The binder covered a mixed surface on a thioesterase family protein from Propionibacteriaceae. It ran from a tryptophan-bearing loop near the N-terminus, across the hydrophobic end of a helix and the turn beyond it, to a C-terminal tail rich in arginine and proline.

Target sequence: MAPFRAHNDMVWDGEVVRCATMAHHANLGGGIHGGVLAAMLDAVMGGNVILGLPADKMAVTSSMTVNYLRAGRIGDTLVASAVVRKLGRSLAYADGTVTVEGSDDPVATATGVFAIIRRPTPDPLVRF

Starting minibinder, 63 residues: SANEKIYAATEKEVEDFVAKLKAEGAEIVKQSTFKYDEKTIVLQVYARLDGVVTRYVFFIFLN

Predicted complex (target, then binder):
Amino acid sequence: MAPFRAHNDMVWDGEVVRCATMAHHANLGGGIHGGVLAAMLDAVMGGNVILGLPADKMAVTSSMTVNYLRAGRIGDTLVASAVVRKLGRSLAYADGTVTVEGSDDPVATATGVFAIIRRPTPDPLVRF
Amino acid sequence: SANEKIYAATEKEVEDFVAKLKAEGAEIVKQSTFKYDEKTIVLQVYARLDGVVTRYVFFIFLN
Repeated sequence: MAPFRAHNDMVWDGEVVRCATMAHHANLGGGIHGGVLAAMLDAVMGGNVILGLPADKMAVTSSMTVNYLRAGRIGDTLVASAVVRKLGRSLAYADGTVTVEGSDDPVATATGVFAIIRRPTPDPLVRF
Repeated sequence: SANEKIYAATEKEVEDFVAKLKAEGAEIVKQSTFKYDEKTIVLQVYARLDGVVTRYVFFIFLN
């Protein structure tokens, strides 16, 4: 079984996460592995939450619920998008959707809760 | 997480870095600062290059 390497194939453009799916994204049935979809949803929701935070804050995924709605096909380009529903003081709430590029029909959806924490200073410091 | 880089730097180093990013063709999507404490400023820069956005976080320690 090949290792799952979805993060190396995902590109965030500041709004959406795209993944051009290839054979190593396949599950045992030949469709797109659910872990790829979950990773895309986590990345897009987390990225959009972090984009709305001040410089001293970061976000950590607290929980995520994923609904797998239809099979995607290897060779499809997947597009994950997010809506930040609430950006609170300590928690953020976001929804995510994965579609095939060119289609509005969701392959998967998710809801996520993100803990907003103060970014610790680097230790040891990585000098520029 | 992904595409995030965190550094300690001076204000001048950050200014020069942002200028270099722009010269390389990057678009600055967002840049903001925050007074982290009495001796520390933190600054974030989101730069888009070749369709990819990277978040840079700089800690600037004041004397």

All structures and binding effects here came from computation, so they are plausible estimates and not measurements. In the starting model, the binder's first strand paired through Ala8 with the backbone of target Val126 and Phe128, and its fourth strand paired through Val53 with target Trp12. Each mutant was built on the incumbent, the best binder up to that point, and compared with it.

The first mutant, with asparagine in place of Val53 and valine in place of Arg55, was predicted to impair binding severely. Val53 had rested against target Trp12, Asp13 and Gly14, while Arg55 had touched target Ile50 and hydrogen-bonded to the Lys57 backbone. The mutant could not be placed reliably, and neither change could be singled out.

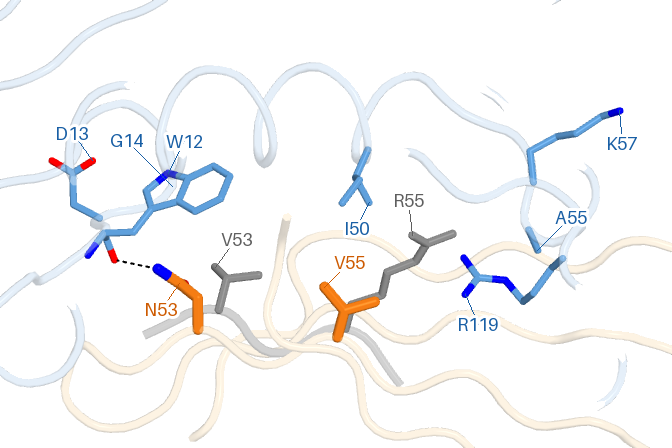
Asparagine in place of Val53 and valine in place of Arg55, with old side chains gray, new ones orange, and target residues including Trp12, Ile50 and Lys57 blue. The close-ups each come from a single predicted structure, whose polar contacts are dashed; the description keeps to bonds found in a majority of the models.

Isoleucine in place of Ala2, together with serine in place of Phe34, was predicted to improve binding. Ala2, in a loop, had lacked a steady partner, whereas isoleucine reached target His7, Met10, Val17 and Ala43. On the second strand, Phe34 had only leaned on target Asp56; serine hydrogen-bonded to it and to the Ala55 backbone. Either added burial or a better polar match could have helped, and both changes were carried forward.

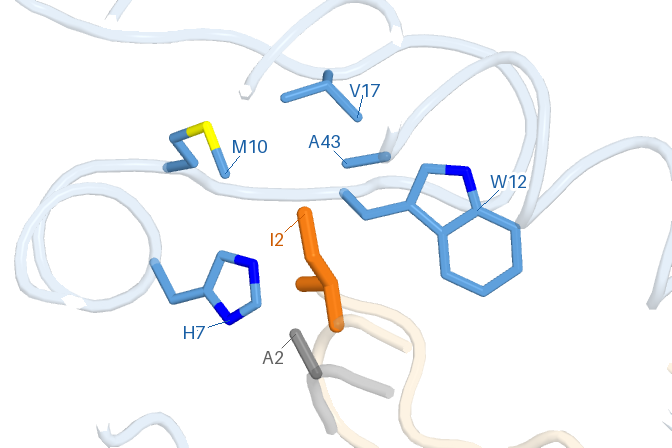
Isoleucine in place of Ala2, with target His7, Met10, Val17 and Ala43.

Glutamate in place of Tyr36 was predicted to impair binding greatly. This second-strand position still touched target Arg118 and bonded to Thr121, but lost contact with Asp56 and its hydrogen bonds to Arg118 and the Arg119 backbone. A negative charge near the arginines apparently could not replace those bonds.

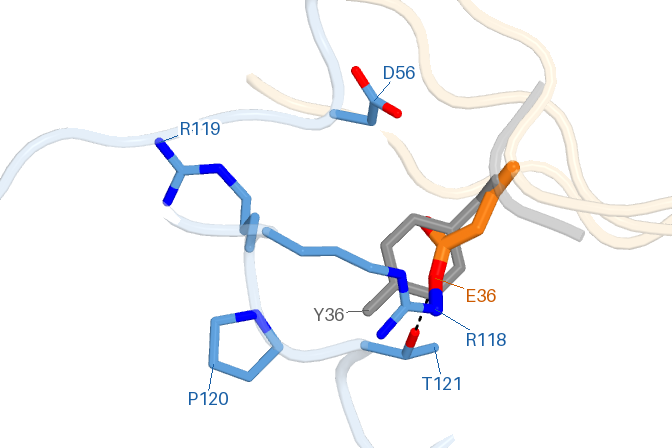
Glutamate in place of Tyr36, with target Asp56, Arg118, Arg119 and Thr121.

A mutant carrying glycine in place of Glu4 and leucine in place of Lys30 was predicted to impair binding sharply. Glu4 had formed a salt bridge with target Arg119, and Lys30 had bonded to the backbone of target Leu51. Neither replacement could supply such polar interactions, and no trustworthy complex emerged.

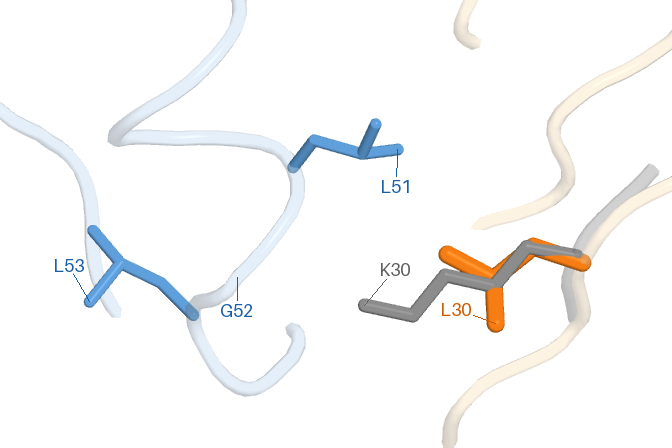
Leucine in place of Lys30, laid onto the incumbent's pose beside target Leu51, Gly52 and Leu53.

Leucine in place of both Glu4 and Phe59 was also predicted to impair binding severely. Besides removing the charge that paired with target Arg119, it took away a fourth-strand ring that had lain along target Arg119, Thr121 and Pro122. The binder's position became uncertain, perhaps because both changes affected its hold on the tail.

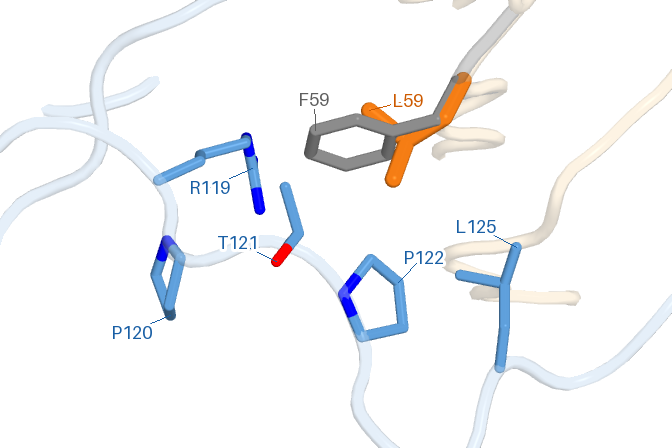
Leucine in place of Phe59, laid onto the incumbent's pose beside target Arg119, Thr121 and Pro122.

With tyrosine in place of Glu4 and threonine in place of Val57, the next mutant was predicted to impair binding greatly. Both original residues had met target Arg119, one through charge and the other through nonpolar contact. Disturbing that arginine's surroundings was a plausible cause, although the model was too unsure to show new contacts.

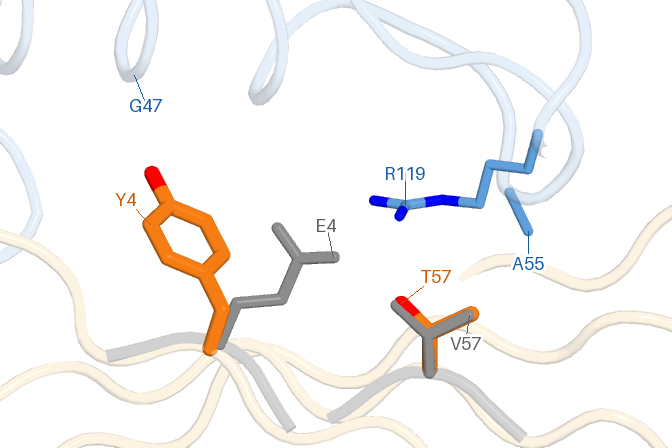
Tyrosine in place of Glu4 and threonine in place of Val57, overlaid on the incumbent's pose with target Gly47, Ala55 and Arg119.

Methionine in place of Val42 and histidine in place of Val53 were predicted to impair binding heavily. Methionine kept the third strand's contacts with target Ala55 and Asp56. Histidine bonded to the backbone of target Asp13 but gave up the backbone pairing and packing with Trp12. Valine favors strand geometry, which made position 53 the likelier culprit, though it was not tested alone.

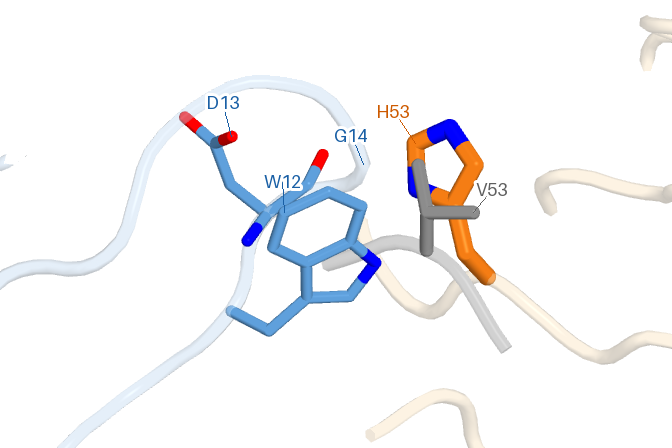
Histidine in place of Val53, with target Trp12, Asp13 and Gly14.

Arginine in place of Tyr7 was predicted to impair binding. It still lay against target Phe128, but the backbone of neighboring binder Ala8 lost its hydrogen bond to target Arg127. An aromatic ring probably suited this stretch of the tail better than another positive charge.

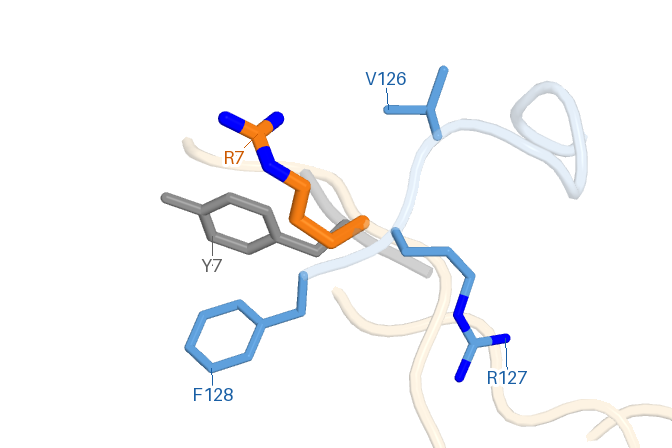
Arginine in place of Tyr7, with target Val126, Arg127 and Phe128.

Arginine in place of Tyr36 was predicted to leave binding about the same. Despite sitting near the like charge of target Arg118, it preserved the packing and hydrogen bond there, along with the bond to the Arg119 backbone. Set against the glutamate result, this suggested that those bonds mattered more than charge. The incumbent kept its tyrosine.

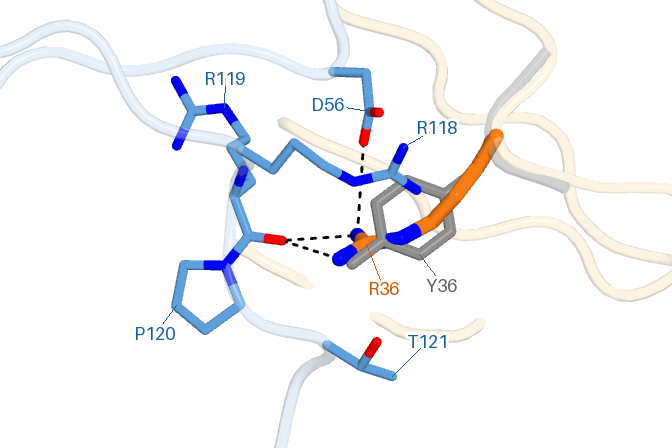
Arginine in place of Tyr36, with target Asp56, Arg118, Arg119 and Thr121.

Lysine in place of Ile2, with threonine in place of Ser34, made little difference to predicted binding. Lysine only grazed target His7, while threonine retained the bond to the target's Ala55 backbone and contact with Asp56. The nonpolar contacts of Ile2 thus seemed dispensable, at least alongside threonine. Neither change was kept.

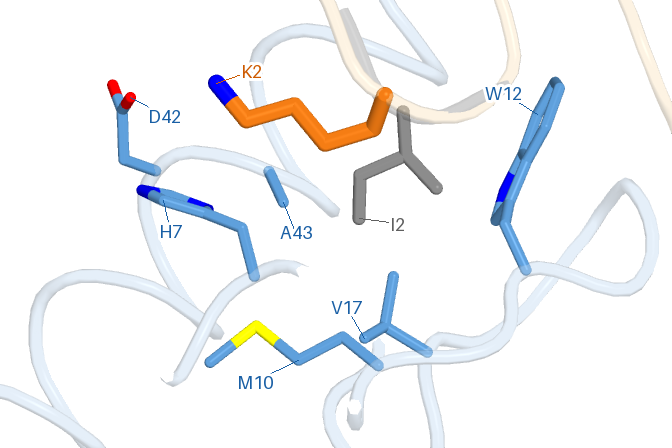
Lysine in place of Ile2, with target His7, Met10, Val17 and Ala43.

Tryptophan in place of Tyr7 and tyrosine in place of Glu13 were together predicted to impair binding severely. Tyr7 had rested on target Phe128, and Glu13, on the binder's helix, had formed a salt bridge with target Arg127. No dependable arrangement was found, possibly owing to extra bulk, the lost charge or both.

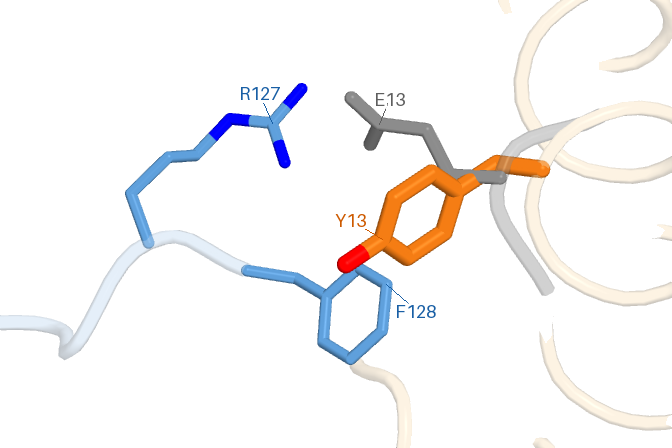
Tyrosine in place of Glu13, overlaid on the incumbent's pose with target Arg127 and Phe128.

Pairing tyrosine in place of Glu13 with methionine in place of Arg55 was predicted to impair binding greatly. Methionine removed a positive charge that had sat near target Arg119, at a position touching Ile50, yet the complex could not be modelled with confidence. The missing salt bridge to target Arg127 was shared with the previous mutant, making it a suspect without isolating it.

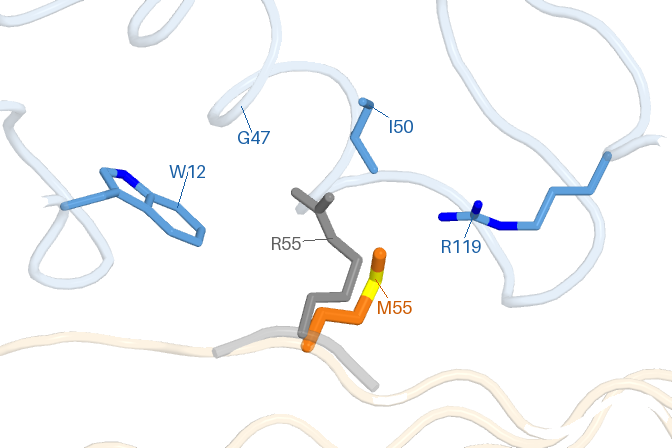
Methionine in place of Arg55, laid onto the incumbent's pose beside target Trp12, Ile50 and Arg119.

Tyrosine in place of Gly51 was predicted to improve binding, and this mutant became the incumbent. Local contacts did not explain the gain: glycine had only skimmed target Trp12 and Asp13, and tyrosine merely brushed these and Val11. Away from this loop, binder Ala8 gained packing against target Arg127, and binder Lys30 and Tyr36 gained bonds to the target backbone at Leu53 and Thr121, respectively.

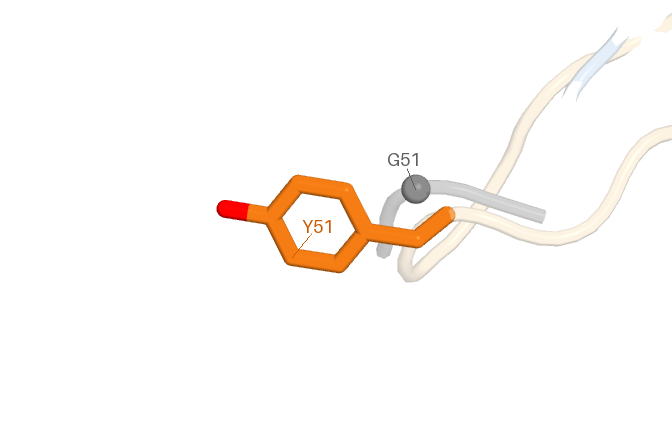
Tyrosine in place of Gly51, with no target residue near enough to be drawn.

Valine in place of Tyr46 was predicted to impair binding sharply. From the third strand, tyrosine had spanned target Trp12 and Leu51 and bonded to the Ile50 backbone. Valine reached only Leu51, and binder Gln44 lost its bond to the backbone of target Leu53. The short side chain seemed unable to bridge the target's loop and helix.

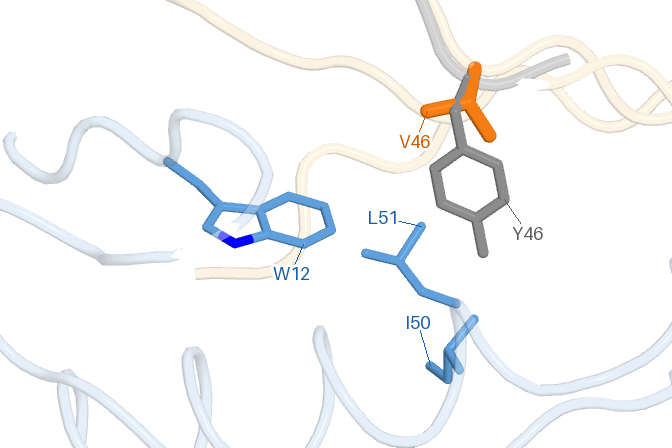
Valine in place of Tyr46, with target Trp12, Ile50 and Leu51.

A mutant with leucine in place of Lys30 and lysine in place of Arg48 was predicted to impair binding. Lys30 had donated hydrogen bonds to the target backbone at Leu51 and Leu53, where the helix ends, and Arg48 had done so at target Asp13. Both replacements made only glancing contact, so the lost bonds probably accounted for the decline.

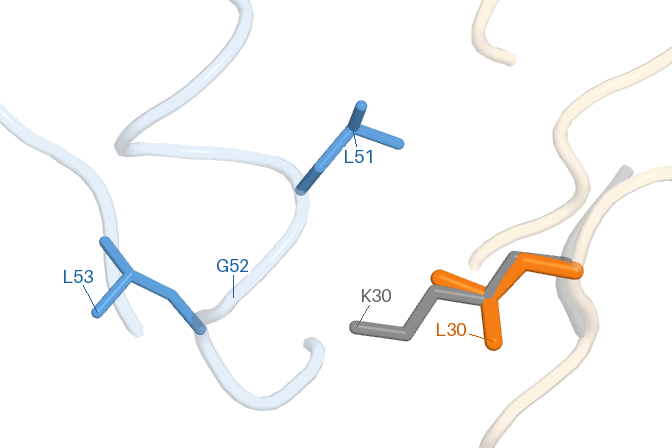
Leucine in place of Lys30, with target Leu51, Gly52 and Leu53.

Aspartate in place of Glu4, combined with isoleucine in place of Arg48, was predicted to impair binding heavily. Aspartate kept the charge but, being shorter, apparently could not sustain the salt bridge to target Arg119. Isoleucine had no side-chain donor for the backbone of target Asp13. Either loss could have contributed.

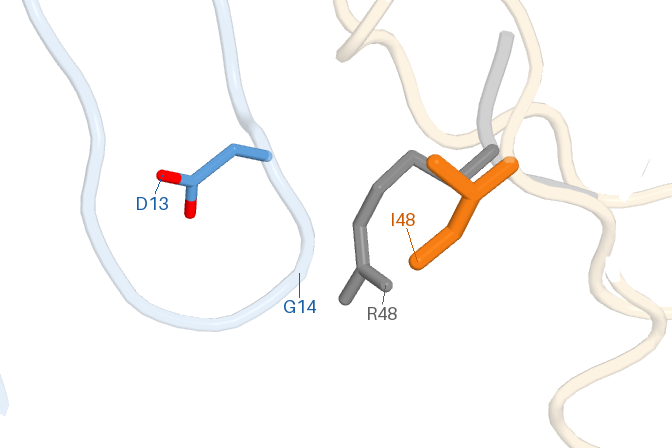
Isoleucine in place of Arg48, with target Asp13 and Gly14.

Arginine in place of Tyr7 and asparagine in place of Tyr36 were predicted to impair binding greatly. Arginine held target Phe128 but lost Val126, and binder Ala8 lost contacts with target Leu125 and Arg127. Asparagine bonded to target Arg118 and Thr121 but, like glutamate, missed the Arg119 backbone. Since the position 7 change alone had cost less on an earlier incumbent, asparagine probably added to the damage.

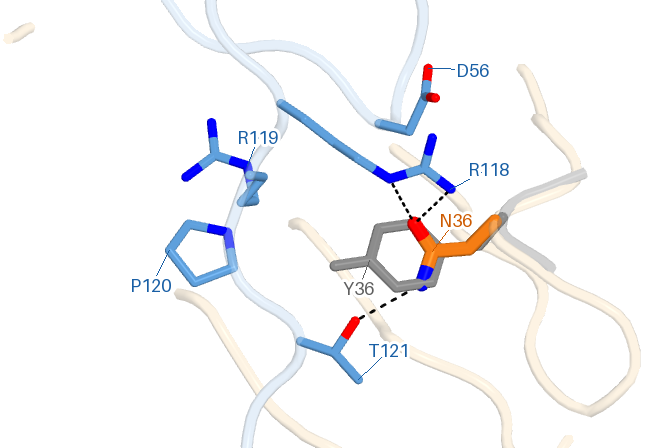
Asparagine in place of Tyr36, with target Asp56, Arg118, Arg119 and Thr121.

Phenylalanine in place of Tyr46, with glycine in place of Tyr51, was predicted to improve binding, and both changes were adopted. Phenylalanine kept target Trp12 and Leu51 and exchanged the hydrogen bond to Ile50 for packing against it. Binder position 51 remained marginal to the interface. Restoring its glycine left Phe46 as the only difference from the lower-ranked incumbent that preceded Tyr51, suggesting that this hydrophobic patch preferred a ring without a hydroxyl.

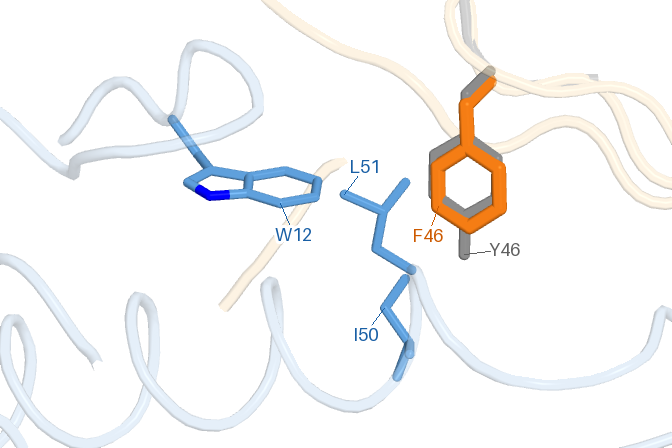
Phenylalanine in place of Tyr46, with target Trp12, Ile50 and Leu51.

Glutamate in place of Phe17 was predicted to impair binding. This helix position still touched target Phe128, but binder Ile6, Tyr7 and Ala8 lost contact with target Pro122, Val126 and Leu125, respectively. A carboxylate was presumably a poorer neighbor for the target's terminal ring, loosening the tail's fit.

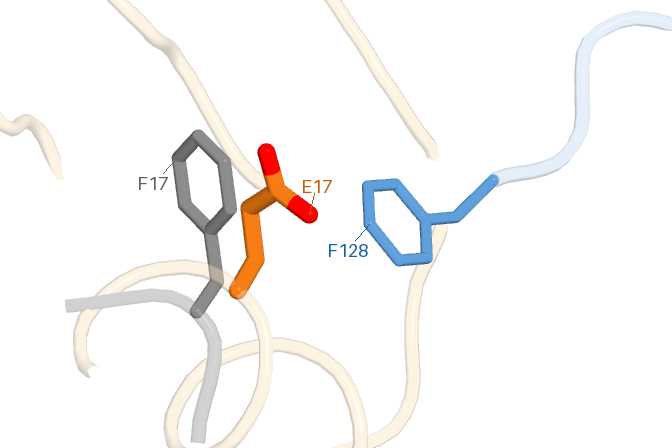
Glutamate in place of Phe17, with target Phe128.

The best design overall carried isoleucine in place of Ala2, serine in place of Phe34 and phenylalanine in place of Tyr46. Together these were predicted to improve binding greatly over the start, with a confidently modelled interface in which binder Ile2 now lay against target Trp12 and Ile50.

Final sequence: SINEKIYAATEKEVEDFVAKLKAEGAEIVKQSTSKYDEKTIVLQVFARLDGVVTRYVFFIFLN

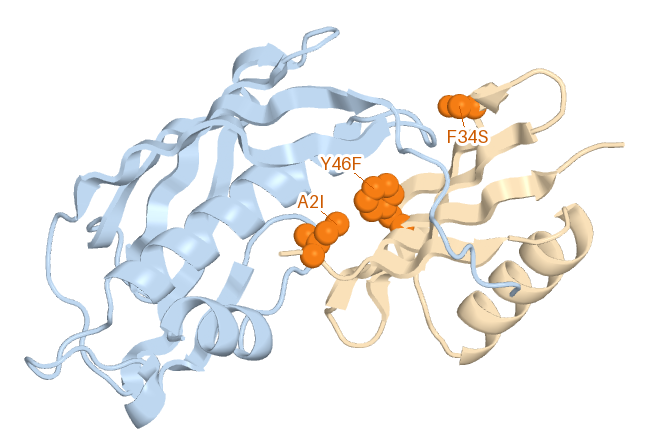
The whole final complex, with the target pale blue, the binder pale orange and the side chains that differ from the start as orange spheres.

Over the target's Trp12, Ile50 and Leu51, the predictions favored an aromatic ring at binder position 46, with phenylalanine the best tried, and a strand-forming valine at 53. Around that patch they favored hydrogen-bond donors for exposed target backbone: lysine at 30, arginine at 48 and probably a small hydroxyl-bearing residue at 34. Position 36 appeared to need a long donor, tyrosine or arginine, able to reach the backbone of target Arg119.

Along the target's tail, the favored binder paired its backbone through Ala8, offered rings at 7, 17 and 59, and set glutamates at 4 and 13 against target Arg119 and Arg127. The evidence for binder positions 4, 13, 30, 34, 48, 53 and 59 came only from paired changes and was therefore less certain. The predictions argued against shrinking position 46, putting charges in place of the rings beside target Phe128, and shortening or removing the polar side chains that reached the target's arginines and backbone.